Q: The target is dTDP-4-dehydrorhamnose 3,5-epimerase from Acetobacteraceae.

Target sequence: MLFRQAEISGARTITLPRHHDERGSFGRIFDRERFADNGISCNFVQASISRTSYAGTLRGLHFQRFPHAEAKLVHCLRGEMYDVICDLRPDSPTYLKHQSFYLNCSDNEMIFIPPGCAHGFMTLSDDVEVLYAMSDIYAPDHAMGLRFDDPVLGISWPRPVAHISTRDLEWPKYKDSKHHDRIK

Starting binder: MEIEVRENIFLFKADPEEALKAVRMLRRRLKRHGARIIFFDGVNGRYRIKVDVDKEKLEEILRE

Predicted starting complex, target first:
């Protein structure tokens, strides 16, 4: 595993080695000791796979507020996607900055997202599969979001949005939000 | 399209569809050279692609 610091403070890109033989490939996506050696000591307690059928589908931007703030691992298993992280931590040196990644399933890349960051993505192909691991449980009463088009961030999405949920359209803009996650 | 190479970063202004074509093209070329994209992002129509080769090599790959 090769860990690189991202521009968002505490975020990482992770290159995952794969071992090939005549049957296919094998690769470890999580190794507690290797993660700890690189300063990532959180426990991942839930993992999920999402499948998104159509290119131009946007999911996000999502986070959970205190006390259910979560770190995430994000790995593209199938297709290609544009992955975005936004720093919502008021005392971070990268507060209100975002960073994005082109993730292709054949590149063996994974993103580590620290707690207090919002996450979203847009699919760039049909049939995108994403593996998530989270350091906290899904807590619906603590599930929060931010609009994908918030002018505070100025995210440039590499295609028009074709599909988005009503919930993801209804998130407040940052300036109109009274999110109290920063209090903690 | 306006372009610039600064260190190991390809900087360009593009429409979204052009930006997607550019990242797909650069990824294919980088893979032939044993190289990869570190990140691809953008703010207000200005995009950055950071790569794991130096400026001279990146400029060579972009000329292909």
């Amino acid at each position: 595993m090769l860990f690189r610091q991202a521009e968002i403070s505490g975020a990482r890109t992770i290159t995952l080695p794969r071992h090939h033989d005549e049957r296919g490939s094998f690769g470890r996506i999580f190794d507690r000791e290797r993660f700890a050696d690189n300063g990532i000591s959180c426990n991942f307690v839930q993992a999920s796979i999402s499948r998104t059928s159509y290119a131009g589908t946007l999911r996000g931007l999502h986070f959970q507020r205190f006390p259910h703030a979560e770190a995430k691992l994000v790995h593209c298993l199938r297709g290609e996607m544009y992955d975005v992280i936004c720093d919502l931590r008021p005392d971070s040196p990268t507060y209100l900055k975002h960073q994005s990644f082109y993730l292709n399933c054949s590149d063996n890349e994974m993103i580590f997202i620290p707690p207090g960051c919002a996450h979203g993505f847009m699919t760039l192909s049909d049939d995108v599969e994403v593996l998530y691991a989270m350091s906290d449980i899904y807590a619906p009463d603590h599930a929060m979001g931010l609009r994908f088009d918030d002018p505070v961030l100025g995210i440039s999405w590499p295609r028009p949005v074709a599909h988005i949920s009503t919930r993801d359209l209804e998130w407040p803009k940052y300036k109109d939000s009274k999110h109290h996650d920063r209090i903690k | 399209m306006e372009i610039e190479v600064r260190e190991n970063i390809f900087l360009f202004k593009a429409d979204p569809e052009e930006a997607l074509k550019a990242v797909r093209m650069l990824r294919r070329r980088l893979k032939r050279h044993g190289a990869r994209i570190i990140f691809f992002d953008g703010v207000n129509g200005r995009y950055r692609i950071k790569v794991d080769v130096d400026k001279e090599k990146l400029e060579e790959i972009l000329r292909e």

A: All structures and outcomes here come from computer prediction, not measurement, and real binding may differ.

Q: The binder's helical Arg27 lies against the target's Tyr102 and Asn104, hydrogen-bonds to Asn104 and Ser106, and forms a salt bridge with Asp107. After Arg27 to Leu, how well does it bind?

A: Far less well, the model predicts, with no reliable placement on the target. Leucine can pack but offers neither charge nor side-chain hydrogen bonds, which this polar patch probably needs. The starting binder remains the working design.

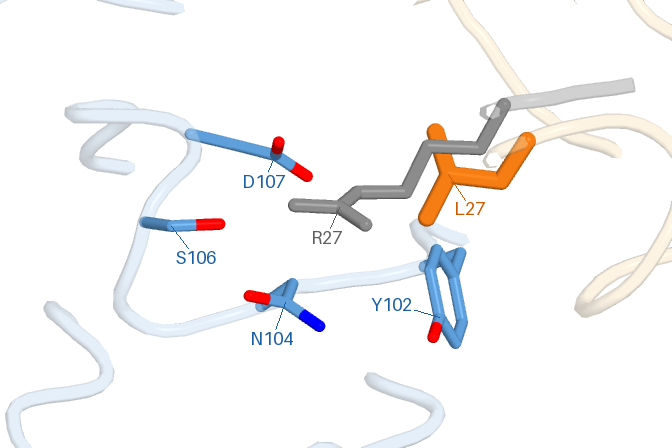
Arg27 to Leu beside the target's Tyr102, Asn104, Ser106 and Asp107, with the old side chain gray, the new one orange and target residues blue. Here and below, any dashes link polar atoms that lie close in one sampled model; the description keeps to bonds found in a majority of the models.

Q: Take Glu17 to Gln, Leu20 to Phe and Phe40 to Met. Glu17 grazes the target's Pro158, and Leu20 rests on its Leu124. Phe40 sits against target Tyr82, Tyr102 and Pro158 and bonds backbone to backbone with Phe101. Would this mutant improve our hit?

A: No, it is a large predicted setback, and the binding arrangement becomes uncertain. Methionine may fill that ring-lined site poorly, but the three replacements cannot be judged separately.

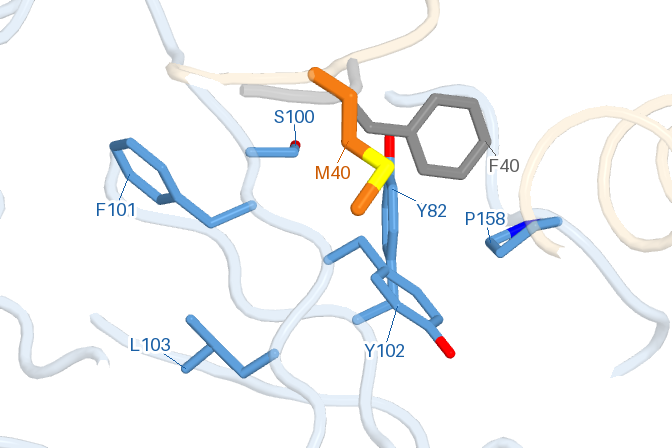
Phe40 to Met, overlaid on the earlier pose, near target Tyr82, Tyr102 and Pro158.

Q: Consider Arg24 to Asp, Arg36 to Leu and Asn44 to Asp. Arg24 pairs with the target's Glu80 and bonds to its Leu124 backbone. Arg36 pairs with target Glu109, close to the like-charged Arg4. Asn44's backbone bonds to target Gly154 and Ser156. Does this mutant at least match the working design?

A: No, it is predicted to fall far short, without a credible docking position. Removing two salt-bridging arginines and putting an acid opposite Glu80 plausibly contribute.

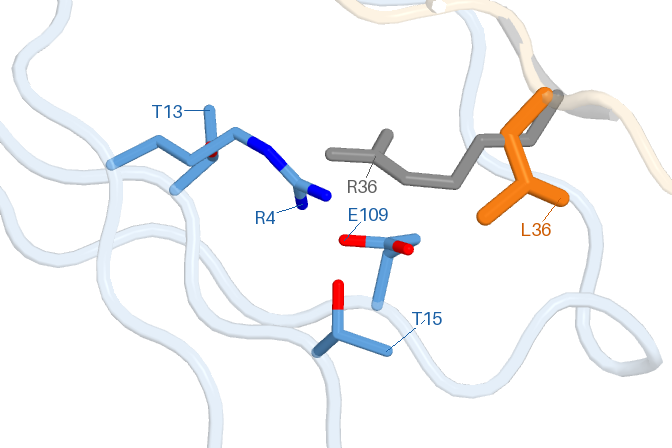
Arg36 to Leu, overlaid on the earlier pose, near target Arg4, Thr15 and Glu109.

Q: The binder's loop residue Gly45 makes a backbone hydrogen bond to the target's Ser156. How does Gly45 to Ala affect binding?

A: Negatively, according to the prediction, which cannot place this mutant confidently. Alanine has the same backbone groups, so the loop may need glycine's flexibility or small size.

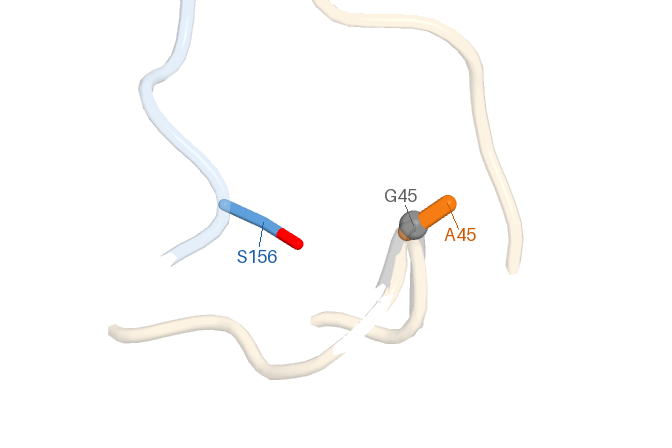
Gly45 to Ala beside target Ser156.

Q: What about Leu20 to Phe, Gly42 to Met and Asn44 to Thr? Leu20 touches the target's Leu124. Gly42's backbone bonds to target Tyr82, His98 and Ser156, and Asn44's to Gly154 and Ser156. How well does this bind?

A: Much less well, by prediction, and no dependable complex emerges. A methionine could crowd the close backbone approach at 42, though either other replacement might also hurt.

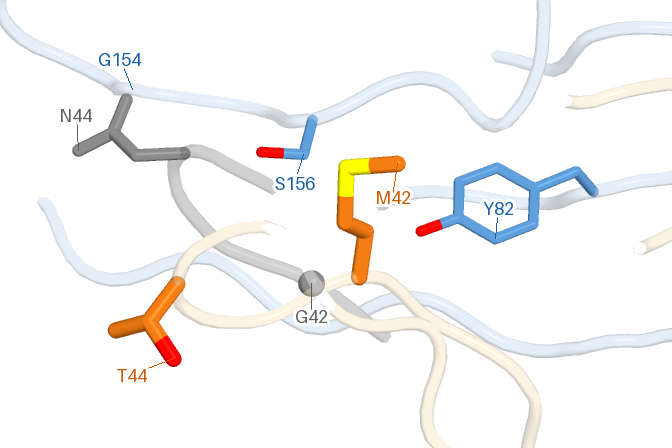
Gly42 to Met and Asn44 to Thr near target Tyr82, Gly154 and Ser156.

Q: The binder's Tyr47, on a strand, leans on the target's Ser156. Would Tyr47 to Glu be an improvement?

A: No, the model expects a setback and is unsure where the binder sits. Glutamate probably cannot replace the ring's broad packing surface.

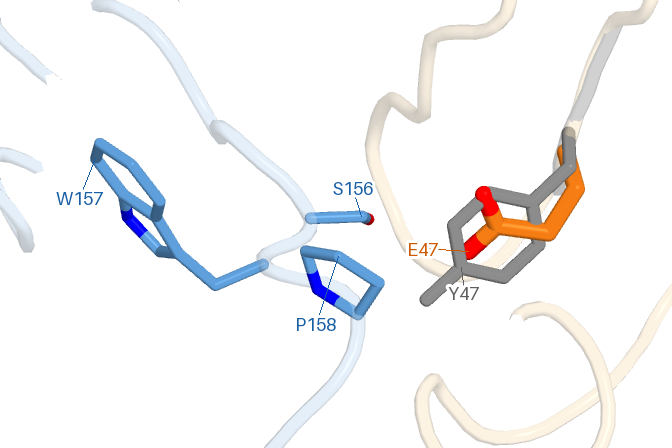
Tyr47 to Glu, overlaid on the earlier pose, near target Ser156, Trp157 and Pro158.

Q: Asp41, in the binder's interface strand, touches the target's Ser100. Is Asp41 to Gly at least as good as the working design?

A: No, it falls short in predicted binding, with no trustworthy pose. Glycine gives up side-chain contact and may loosen the strand.

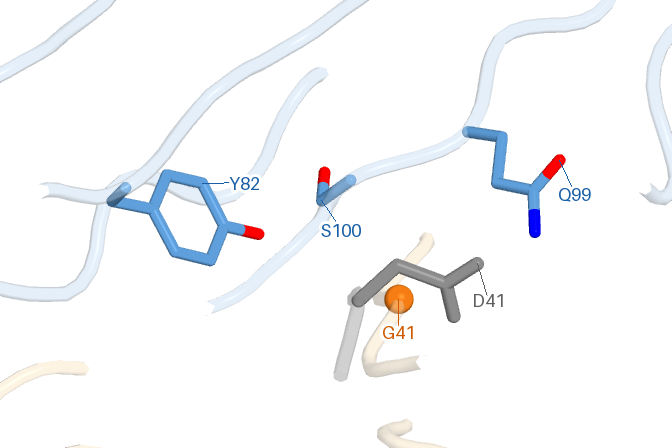
Asp41 to Gly near target Tyr82, Gln99 and Ser100.

Q: Now combine Leu20 to Phe, Phe39 to Gln and Phe40 to Lys. Leu20 meets the target's Leu124, Phe39 its Glu7 and Phe101, and Phe40 its Tyr82, Tyr102, Pro158 and Phe101 backbone. What is the impact?

A: Strongly negative, the model suggests, and it finds no convincing fit. Trading two rings for polar side chains likely strips away hydrophobic packing, although Phe20 may share the blame.

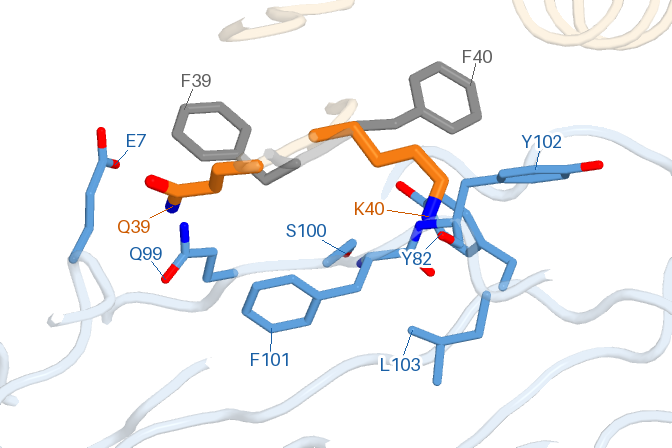
Phe40 to Lys and Phe39 to Gln, overlaid on the earlier pose, near target Glu7, Tyr82, Phe101 and Tyr102.

Q: Return to the binder's Asp41, against the target's Ser100. After Asp41 to Thr, how well does it bind?

A: Far better, the model predicts. Thr41 packs against target Gln99 and Ser100 and hydrogen-bonds to the Ser100 backbone. The binder's Phe40 gains a backbone bond to Ser100 too, while its Arg36 gains contacts with target Asp107 and Glu109. Threonine is uncharged and favors strands, so it may seat this segment better. This becomes the working design.

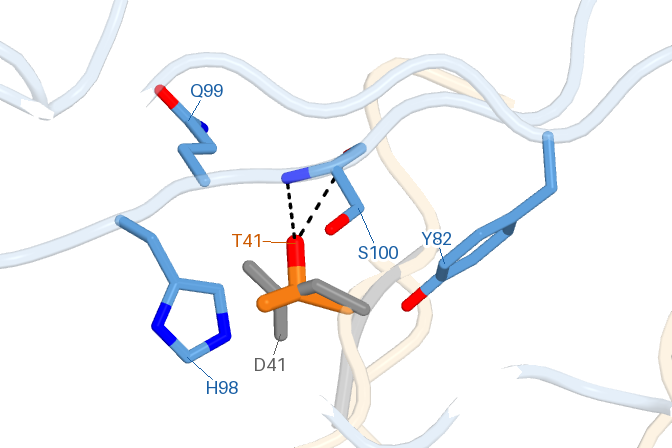
Asp41 to Thr beside target Gln99 and Ser100.

Q: Take Arg24 to Gln, Lys31 to Arg and Arg36 to His. Arg24 engages the target's Glu80 and Leu124, and Lys31 just brushes its Ser106 and Asp107. Arg36 now bonds to target Thr15 and the Asp107 backbone and pairs with Glu109. Would this improve our hit?

A: No, predicted binding drops steeply and the placement is unreliable. Glutamine and a mostly neutral histidine would forfeit both salt bridges, a plausible cause that this combination cannot prove.

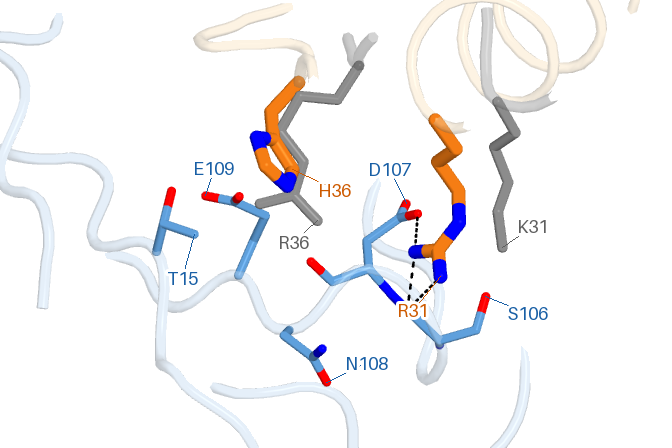
Arg36 to His and Lys31 to Arg near target Thr15, Ser106, Asp107 and Glu109.

Q: The binder's Val43 rests against the target's His98. Does Val43 to Ser keep up with the working design?

A: Yes, and it is predicted to surpass it. Ser43 hydrogen-bonds to His98, suggesting that the histidine prefers a polar partner to a purely greasy one. The binder's Arg36 loses its packing against target Glu109, but Ser43 joins Thr41 in the working design.

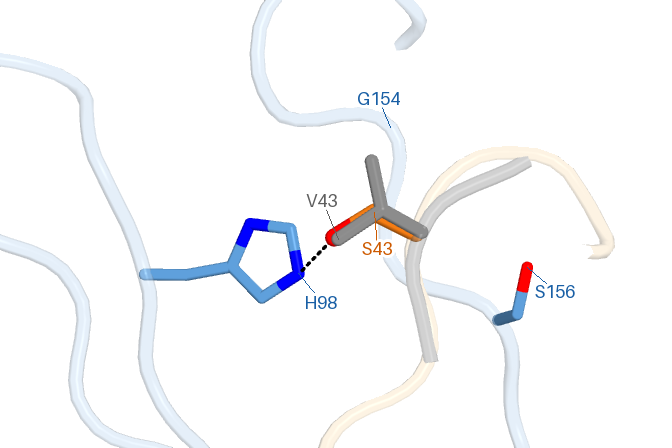
Val43 to Ser near target His98, Gly154 and Ser156.

Q: Consider Arg27 to Ile, Ser43 to Asp and Asn44 to His. Arg27 contacts the target's Tyr102, Asn104, Ser106 and Asp107, Ser43 its His98, and Asn44 its Gly154 and Ser156. How would you describe the effect?

A: As strongly negative in the prediction. Asp43 and His44 keep the hydrogen bonds and add packing, but Ile27 retains only Tyr102. The binder's helix also rearranges its contacts around target Pro158, and its Val23 leaves Tyr102. Losing Arg27's polar bonds is the likeliest cause, given the leucine result.

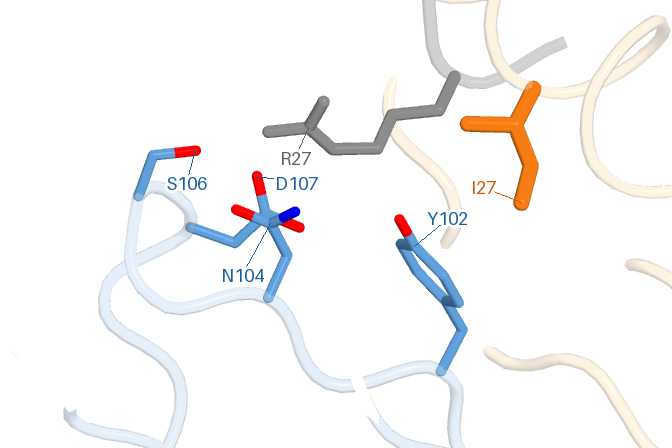
Arg27 to Ile beside target Tyr102, Asn104, Ser106 and Asp107.

Q: The binder's Thr41 touches the target's Gln99 and bonds to its Ser100 backbone. With Ser43 in place, how well does Thr41 to Asp bind?

A: Much less well, the model expects. Asp41 still touches Ser100 but lies near the target's negative Glu7, and both Thr41's and Phe40's bonds to Ser100 disappear. Ser43 gains a bond to target Gly154, which apparently cannot offset the repulsion and poorer strand pairing.

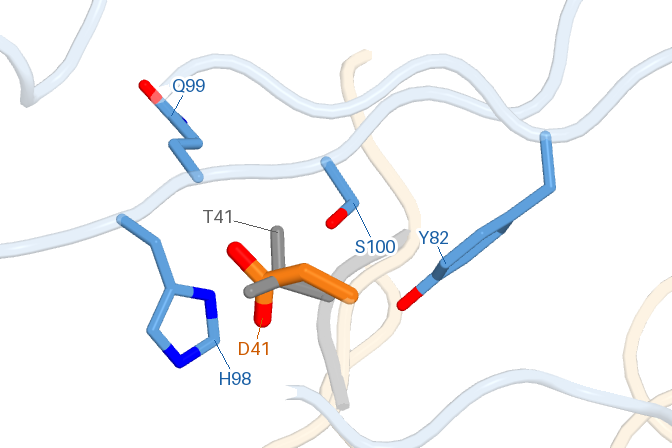
Thr41 to Asp near target His98, Gln99 and Ser100.

Q: The binder's Tyr47 still lies on the target's Ser156. Would Tyr47 to Glu improve the current working design?

A: No, it is a major predicted setback. The binder shifts, leaving Glu47 only skimming target Ser100 and Tyr102. Its Pro16 finds new partners, while Val23 and Arg27 lose their packing on Tyr102. The ring at 47 seems to help hold the whole binder in position.

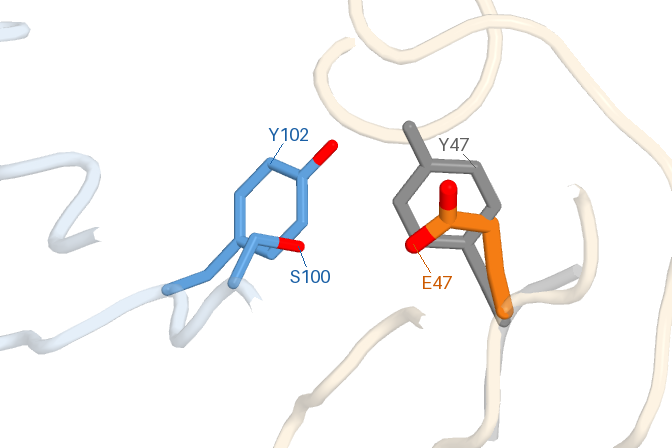
Tyr47 to Glu near target Ser100 and Tyr102, with the old binder overlaid on the new pose.

Q: Take Glu17 to Val, Ser43 to Thr and Gly45 to Asn. Glu17 lightly touches the target's Pro158 through Pro160, Ser43 bonds to its His98, and Gly45 to its Ser156. Does this mutant match the working design?

A: No, it falls well short in the model, with no clear binding position. Losing Gly45 is a suspect because alanine also hurt there, but it is not isolated here.

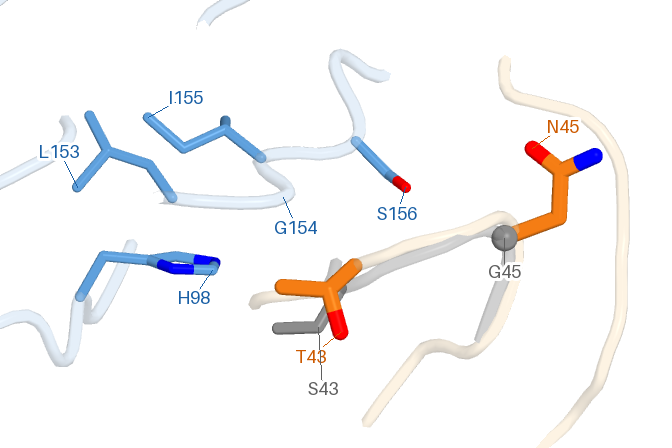
Ser43 to Thr and Gly45 to Asn, overlaid on the earlier pose, near target His98, Gly154 and Ser156.

Q: What about Val23 to Met, Asn44 to Arg and Tyr47 to Trp? Val23 sits on the target's Tyr102, Asn44's backbone bonds to its Gly154 and Ser156, and Tyr47 lies on Ser156. What is the impact on binding?

A: Positive, by prediction. Met23 stays on Tyr102. Arg44 keeps the backbone bonds, packs against Gly154 and reaches the backbone of target Pro151 and Val152. Trp47 spreads across target Ser156, Trp157 and Pro158. Some contacts go, including Arg27's hydrogen bond to target Asn104 and Phe40's to Phe101. Wider coverage of the target's loop may explain the gain, though no single replacement can take the credit. All three enter the working design.

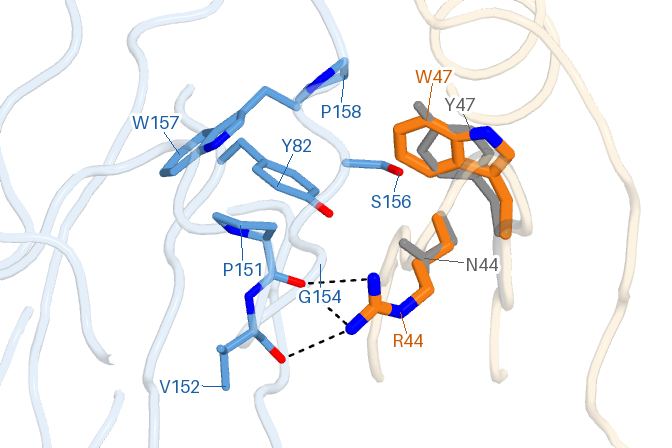
Asn44 to Arg and Tyr47 to Trp along target Pro151, Val152, Gly154, Ser156, Trp157 and Pro158.

Q: The binder's Ser43 hydrogen-bonds to the target's His98. After Ser43 to Thr alone, how well does it bind?

A: About as well, the model predicts. Threonine keeps the bond and adds packing on His98, so the shared hydroxyl is probably what matters. Ser43 stays.

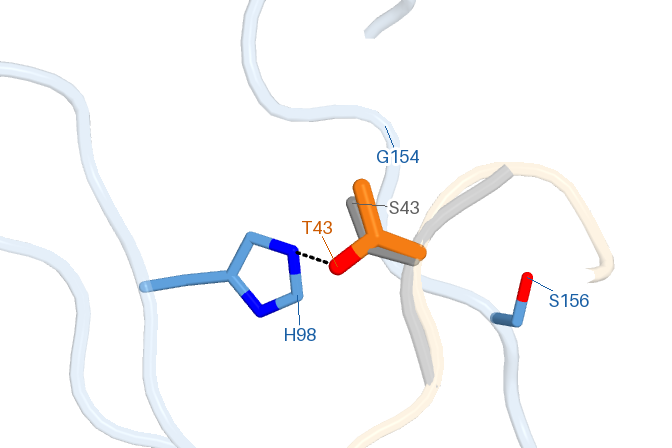
Ser43 to Thr near target His98, Gly154 and Ser156.

Q: Would Ser43 to His, replacing that same partner of the target's His98, improve our hit?

A: No, it is a lateral change in predicted binding. His43 still bonds to His98, packs against it and Gly154, and bonds to the backbone of target Leu153 and Gly154. These extra contacts bring no clear gain, for reasons they do not reveal. Ser43 stays.

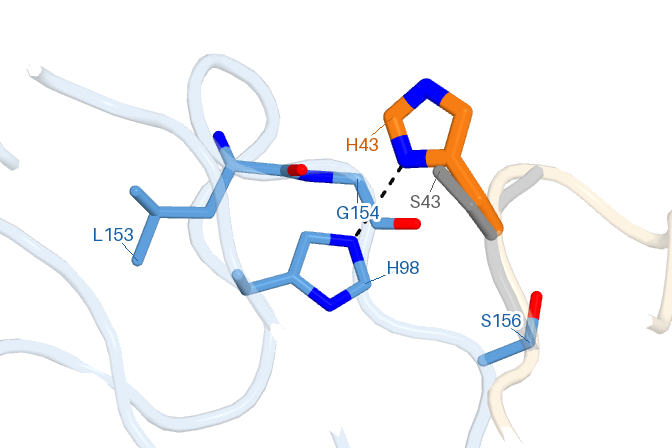
Ser43 to His near target His98, Leu153 and Gly154.

Q: Which design comes out best?

A: The working design carrying Val23 to Met, Asp41 to Thr, Val43 to Ser, Asn44 to Arg and Tyr47 to Trp. It has a confidently modelled interface and far better predicted binding than the start.

Its sequence is: MEIEVRENIFLFKADPEEALKAMRMLRRRLKRHGARIIFFTGSRGRWRIKVDVDKEKLEEILRE

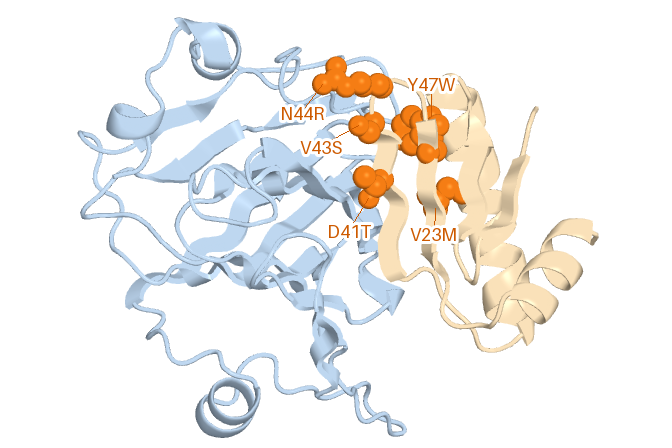
The final complex, with the target pale blue, the binder pale orange and side chains changed from the start as orange spheres.

Q: What does this target want from a binder?

A: The predictions favor a strand and loop fitted closely against the target's Gln99 to Tyr102 and Pro151 to Pro158. Binder position 41 does best with threonine, bonding to Ser100. Position 43 favors a hydrogen-bonding partner for His98, with serine, threonine and histidine comparable. Position 45 favors glycine, and 47 a large aromatic ring.

Arg27 is favored opposite the target's Ser106 and Asp107. The evidence is weaker for residues changed only in groups: arginines at 24 and 36 facing target Glu80 and Glu109, phenylalanines at 39 and 40, Gly42, Arg44, and hydrophobic Leu20 and Met23.

The predictions argue against aspartate or glycine at 41, glutamate at 47, a hydrophobic replacement at 27, and adding a side chain at 45.